# Side-chain chemistry of a nanobody against a fungal inhibitor I9 domain

The site posed a mixed chemical problem: aromatic and aliphatic side chains on its strands lay beside loops rich in polar and charged groups. A binder had to cover the former while accommodating the latter. The target was an inhibitor I9 domain-containing protein from Fusarium oxysporum, and the binder was a nanobody. All structures and binding outcomes were computational estimates, and none was measured.

Target sequence: MDATKQIHLIAEGNNRPSSRQNLCVFIRLKAGAPARAHSSYAIRTLIQEKLSAVSNKIRQVFQARSGWAVLTADSETGDFLVEKQAEWAAELGATTVETNK

Starting nanobody: EVQLVESGGGVVQPGGSLRLSCVASRITDDGNVMAWYRQTPGNQRDWLATIGSNGNAAYADSVKGRFTVSRDNAKNTVYLQMNSLRPEDTALYYCRDYDNGYWGQGTLVTVSS

Computed backbone of the complex, before any changes:
Amino acid sequence: MDATKQIHLIAEGNNRPSSRQNLCVFIRLKAGAPARAHSSYAIRTLIQEKLSAVSNKIRQVFQARSGWAVLTADSETGDFLVEKQAEWAAELGATTVETNK
Amino acid sequence: EVQLVESGGGVVQPGGSLRLSCVASRITDDGNVMAWYRQTPGNQRDWLATIGSNGNAAYADSVKGRFTVSRDNAKNTVYLQMNSLRPEDTALYYCRDYDNGYWGQGTLVTVSS
């Protein structure tokens, strides 16, 4: 199978982005928000304390320009974080929790 | 608008190494969270590695210890160093800008004798 044919098959059948490929959830914060000074570990811990179902489903929390980026184990966890944002995100002062689709 | 261009793919023997590059078309400040994925025919794109603005990285178990993601923010470039390559690493490799949701067009890596 040549490389051109392989690339063509991927592009036609399986190259479309899907929500299952979104593993990163953004916690958007205003400039100066106190949660910007938290540690990545503190952000992770707060989410896990508020939503016990996501324990062991957060791979890592990264700093991002707009606030924090949460890398999840699967897209279902990411969707769950967005769906349940009212239960945990207000404590961080988040303006919104979203994926960039 | 951001466009991502992957390069560095090619044909390599098992046990070999390659370094992939992903260059963004506009200057990013240092805030973009970037990732590498790969895809084989008939399958969804698989996550491999993610790198934050400060260079902290996370890896899928399948590549941990063999692949290293790094970045040079001055060049708007993210790298994937792939060592100890195996035939099952044959795939189309993509970089992704999580902040903007964009994908590159991919670079093909073939590991074959």

Numbering runs sequentially along each chain. Every mutation was made in the nanobody, and each mutant was compared with the template, the best design up to that point. In the starting model, framework residues met the target around I10, N15 and Q21, while the CDR loops reached target F26, F62 and R65.

## 1. V33E and G101F

Introducing V33E and G101F caused a steep decline in predicted binding. V33 (CDR1) had rested on target F62, and G101 (CDR3) had grazed target N100. The mutant could not be placed reliably. A carboxylate beside an aromatic face, or added bulk at 101, may have been responsible.

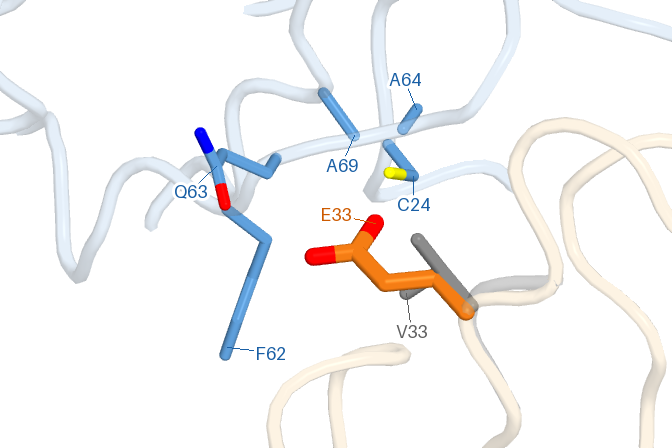
V33E near target C24, F62 and A64, with the mutant laid onto the template's pose (old side chain gray, new orange, target residues blue). Dashes in these pictures mark polar contacts in a single prediction; the discussion ignores those that don't recur across predictions.

## 2. D29E and G52R

With D29E and G52R, modelled binding suffered severely. D29 (CDR1) had formed a salt bridge with target R65, and G52 (CDR2) had lain at the edge of target F62. No dependable pose emerged. Since glutamate preserved the charge, the long arginine seemed the likelier cause.

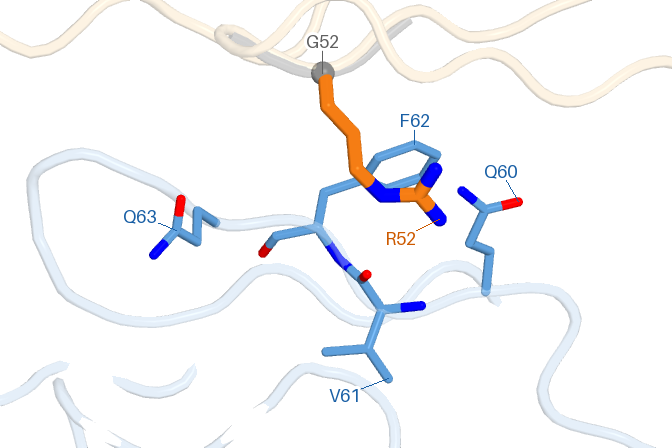
G52R near target Q60, F62 and Q63, with the mutant laid onto the template's pose.

## 3. T50I and D99S

Per the model, T50I with D99S probably impaired recognition. In CDR2, isoleucine retained threonine's packing against target F62 and L71. In CDR3, serine lost both D99's contact with target F26 and its backbone hydrogen bond to target N100, which may explain the decline.

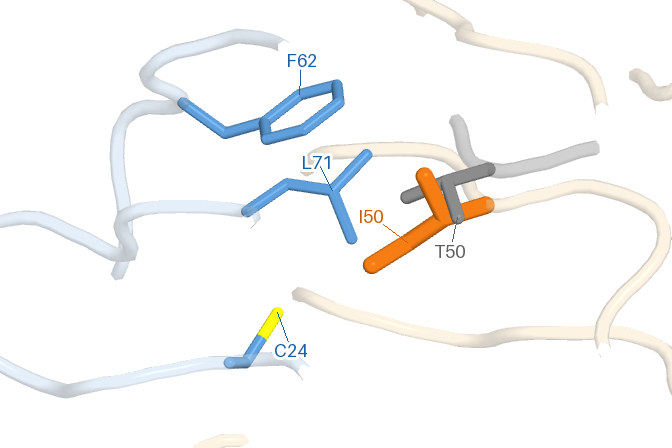
T50I beside target C24, F62 and L71.

## 4. Y98E

Under Y98E, the predicted interface became stronger, and this mutant became the template. The CDR3 tyrosine had packed against target C24 and F26. Glutamate kept only C24 but added a backbone hydrogen bond to target N100, while binder R96 lost its bond to the backbone of target Q21. The more flexible side chain may have let the loop settle against the target.

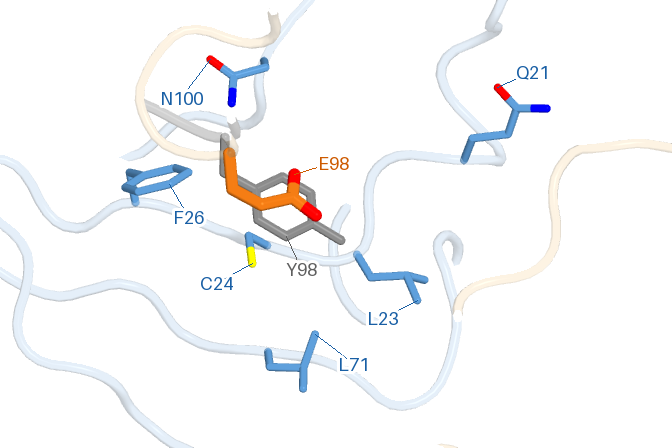
Y98E among target Q21, C24, F26 and N100.

## 5. D30P

D30P gave about the same predicted affinity and was not retained. Neither residue made lasting contact with the target, and CDR1 apparently tolerated proline's rigidity here.

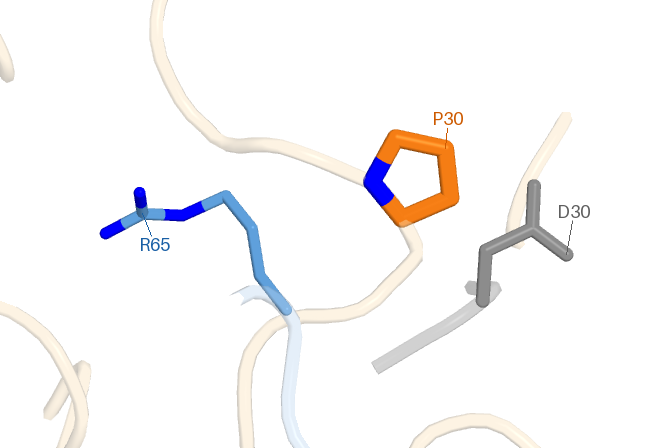
D30P near target R65.

## 6. D99I and G101E

Introducing D99I and G101E into CDR3 sharply reduced predicted binding. Residue 99 shifted from target F26 to A64. E101 packed against target N100, which glycine had only brushed, and hydrogen-bonded to the backbone of target K101. Framework L92 lost its contact with target I10, so the new contacts may have come at the cost of fit elsewhere.

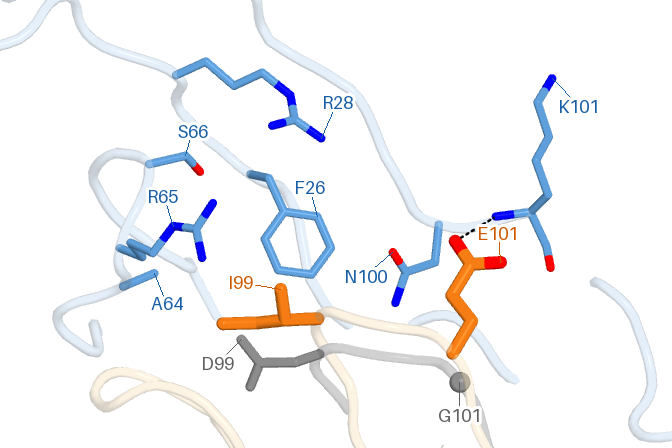
D99I and G101E with target F26, A64, N100 and K101.

## 7. T50V and I51L

With T50V and I51L in CDR2, modelled binding fell steeply. Valine still packed against target F62, while leucine lost I51's marginal contact with it. Binder S53 and N54 gained hydrogen bonds to target Q63, and S53 also met A64. These contacts did not explain the loss.

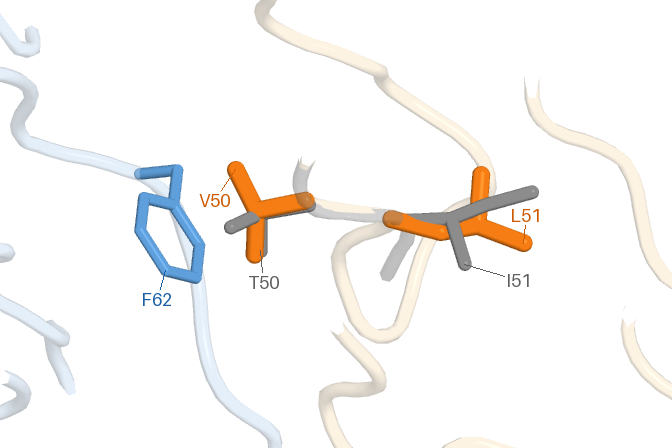
T50V and I51L near target F62, with the template laid onto the mutant's pose.

## 8. R96Q and E98I

Per the model, R96Q with E98I in CDR3 probably impaired recognition severely. Glutamine gave up arginine's hydrogen bond to target N22 and merely grazed target N100. I98 kept glutamate's contacts and added target F26, and binder D99 gained a salt bridge with target R28. This pattern suggested the loss of R96 as the main cost, although it was not tested alone.

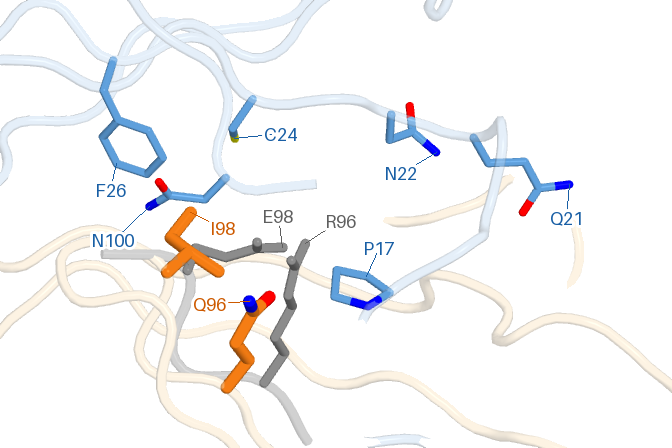
R96Q and E98I with target Q21, N22, C24 and F26.

## 9. D99Y

Under D99Y, the predicted interface was neither stronger nor weaker, and the template stood. The CDR3 tyrosine kept aspartate's contact with target F26 and hydrogen-bonded to target R28, while binder R96 regained its bond to the backbone of target Q21. The position apparently had room for a ring with a polar tip.

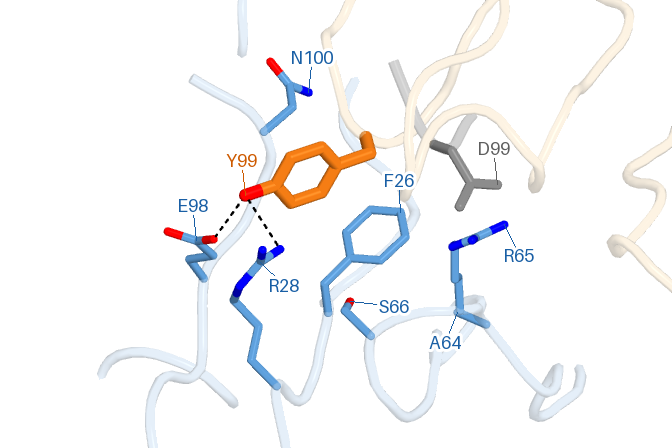
D99Y beside target F26, R28 and N100.

## 10. G52F and N100T

G52F with N100T gave a large loss of predicted affinity. G52 had skirted target F62, and the binder's N100 (CDR3) had skirted the target's own N100. No reliable pose remained. As with arginine, bulk at 52 was a plausible cause.

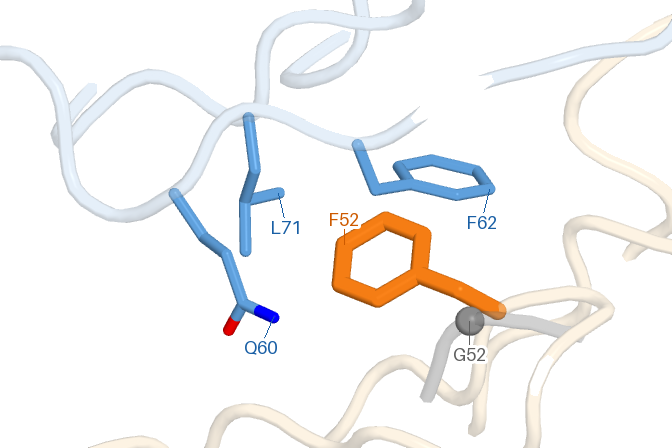
G52F near target Q60, F62 and L71.

## 11. G52A

Introducing G52A produced no appreciable shift in predicted binding, and it was not kept. The added methyl group turned a glancing contact with target F62 into packing, suggesting space for a small side chain but little reward for it.

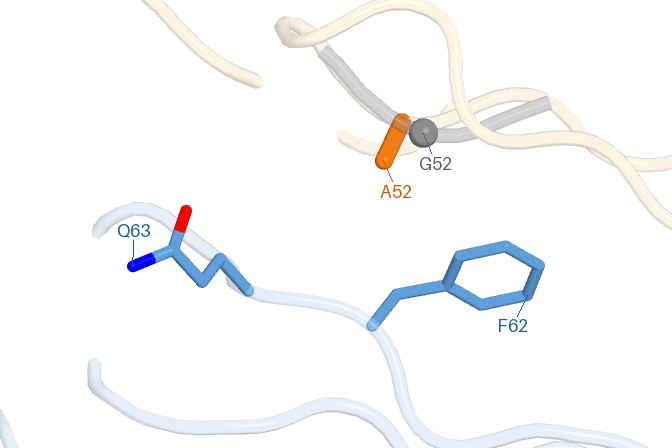
G52A beside target F62 and Q63.

## 12. G31I and G52Y

With G31I and G52Y, modelled binding suffered heavily. G31 (CDR1) had lightly touched target Q63, A64 and R65, and G52 had bordered F62. The mutant had no trustworthy pose. Either substitution could have crowded the interface, and the result again fitted a size limit at 52.

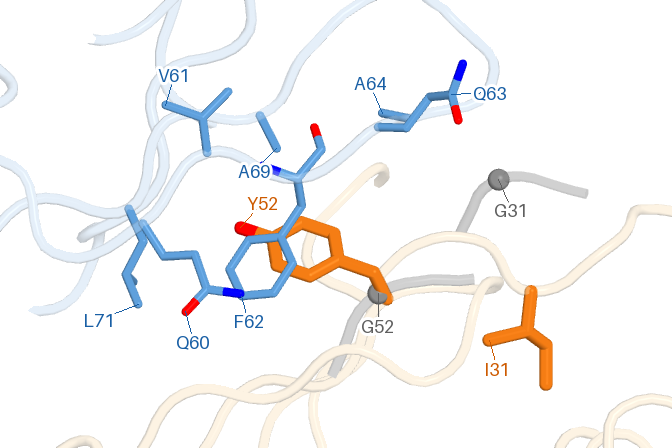
G31I and G52Y near target F62, Q63 and A64, with the mutant laid onto the template's pose.

## 13. D30T and S53G

Per the model, D30T with S53G probably left recognition intact, and the template stood. Residue 30 still had no stable target contact, and residue 53 (CDR2) still only brushed target Q63. Both side chains appeared peripheral.

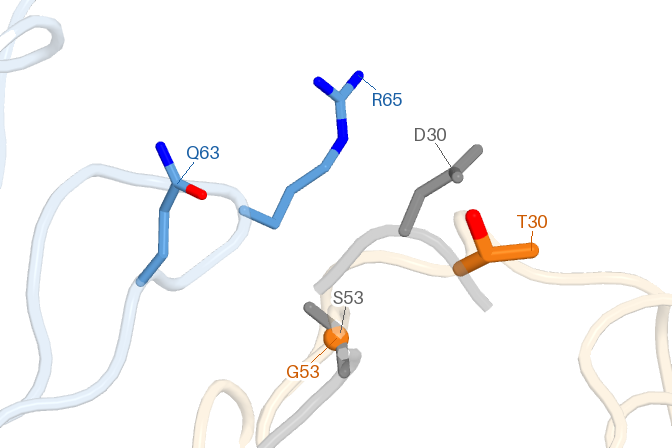
D30T and S53G near target Q63 and R65.

## 14. V33I and Y59M

Under V33I and Y59M, the predicted interface became stronger, and both were carried forward. In this template V33 had packed against target A64, whereas the longer isoleucine reached F62 as well. In CDR2, methionine lost tyrosine's faint contact with target R59. Fuller hydrophobic packing at 33 was the likelier explanation, though the mutations were not separated.

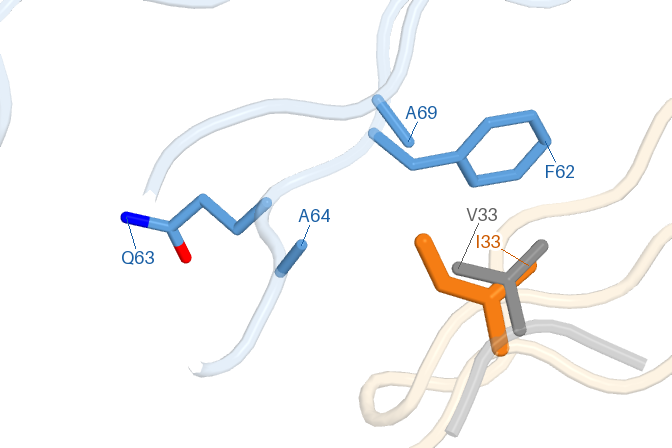
V33I beside target F62, A64 and A69.

## 15. I51V and G52S

I51V with G52S left predicted affinity about level, and neither was adopted. Valine lost the slight contact with target F62, serine packed against that ring, and binder I33 additionally reached target A69. Like alanine, serine seemed small enough for position 52.

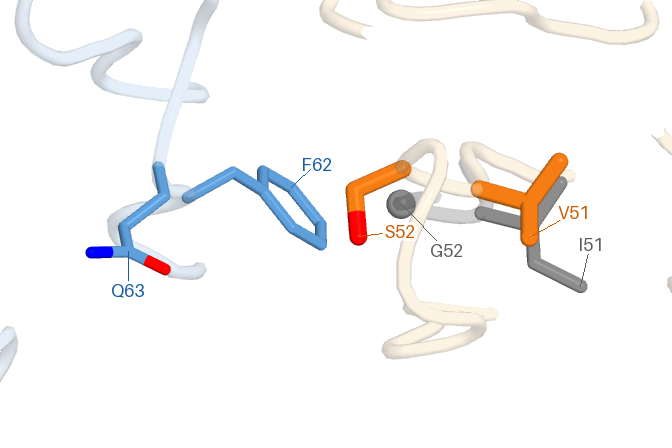
I51V and G52S near target F62 and Q63.

## 16. E98L and D99N

Introducing E98L and D99N brought a large decline in predicted binding. E98 had packed against target C24 and made a backbone hydrogen bond to target N100, while D99 had sat loosely near target F26, R28, A64, R65 and N100. The mutant could not be positioned with confidence. Removing two negative charges near the target's arginines may have contributed.

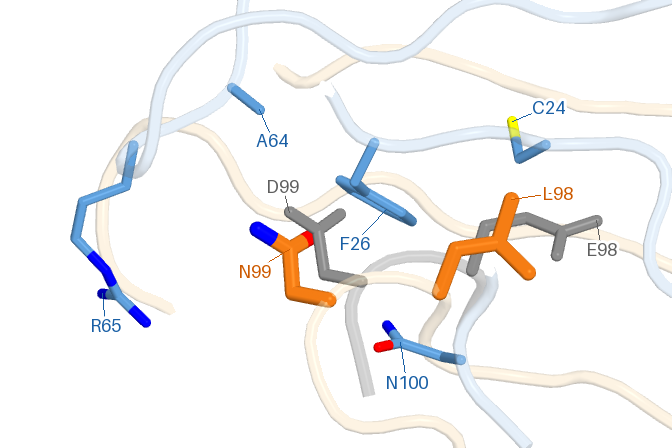
E98L and D99N with target C24, F26, R65 and N100.

## 17. D29T

With D29T, modelled binding was essentially unaffected, and the template stood. Threonine lost both the packing and the salt bridge with target R65. A new hydrogen bond from the backbone of binder D30 to R65 may have compensated.

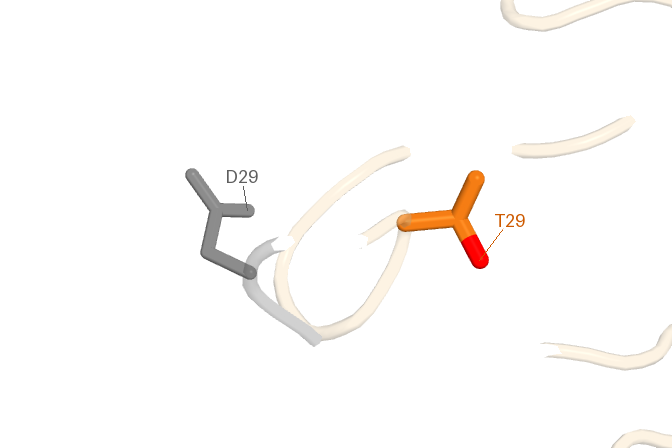
D29T, with the template laid onto the mutant's pose and no target residue close enough to draw.

## 18. N32D and I33L

Per the model, N32D with I33L in CDR1 probably enhanced recognition, and both were kept. N32 had only grazed target R65, whereas aspartate packed against A64 and R65 and hydrogen-bonded to the R65 backbone. Leucine kept target F62 and exchanged A64 for F26. In CDR3, R96 gained packing and E98 a hydrogen bond with target N100, and D99 formed a salt bridge with target R28. Both loops appeared better seated, but neither mutation could be credited alone.

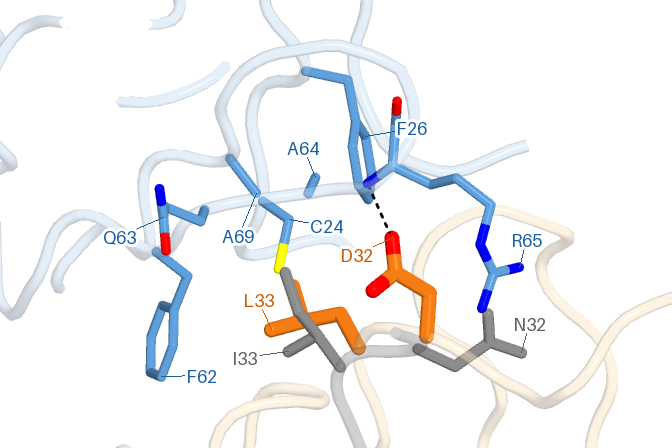
N32D and I33L among target F26, F62, A64 and R65.

## Final design and requirements of the site

The best design carried N32D, V33L, Y59M and Y98E. Its modelled interface was confident, and its predicted binding was far better than at the start.

Final nanobody: EVQLVESGGGVVQPGGSLRLSCVASRITDDGDLMAWYRQTPGNQRDWLATIGSNGNAAMADSVKGRFTVSRDNAKNTVYLQMNSLRPEDTALYYCRDEDNGYWGQGTLVTVSS

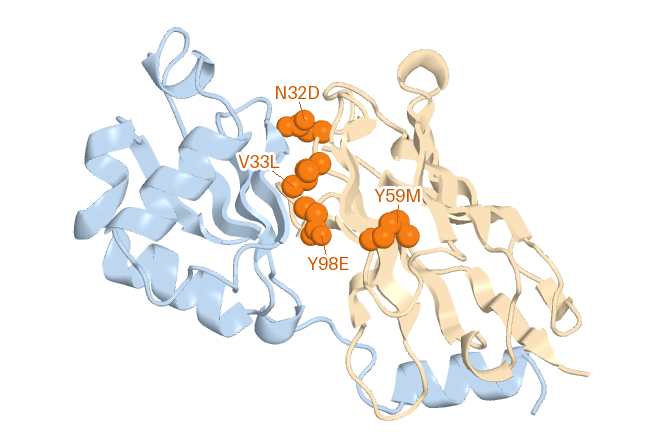
The final complex, with the target pale blue, the binder pale orange and side chains differing from the start as orange spheres.

The predictions favored a larger aliphatic residue at binder position 33, against target F26 and F62, and glutamate at 98, beside target C24 and N100. They were also consistent with keeping R96 for target Q21 and N22, D32 for the R65 loop, and aspartate or tyrosine at 99 for F26 and R28. Positions 29, 30 and 53 tolerated the changes tried.

The framework supplied much of the remaining interface, although it was never varied. Binder Y37, Q39, R45 and Y94 hydrogen-bonded to target N14, N15 and Q21, while W47, W103, L92 and L108 provided nonpolar packing.

The predictions favored keeping position 52 small, as glycine, alanine or serine. Bulk there accompanied large predicted losses, as did glutamate at 33, replacement of G31 or G101, aliphatic residues at 98, and T50V with I51L. Both substitutions of T50 fell in mutants predicted to be weaker. All these warnings came from paired mutations, so individual blame remained uncertain.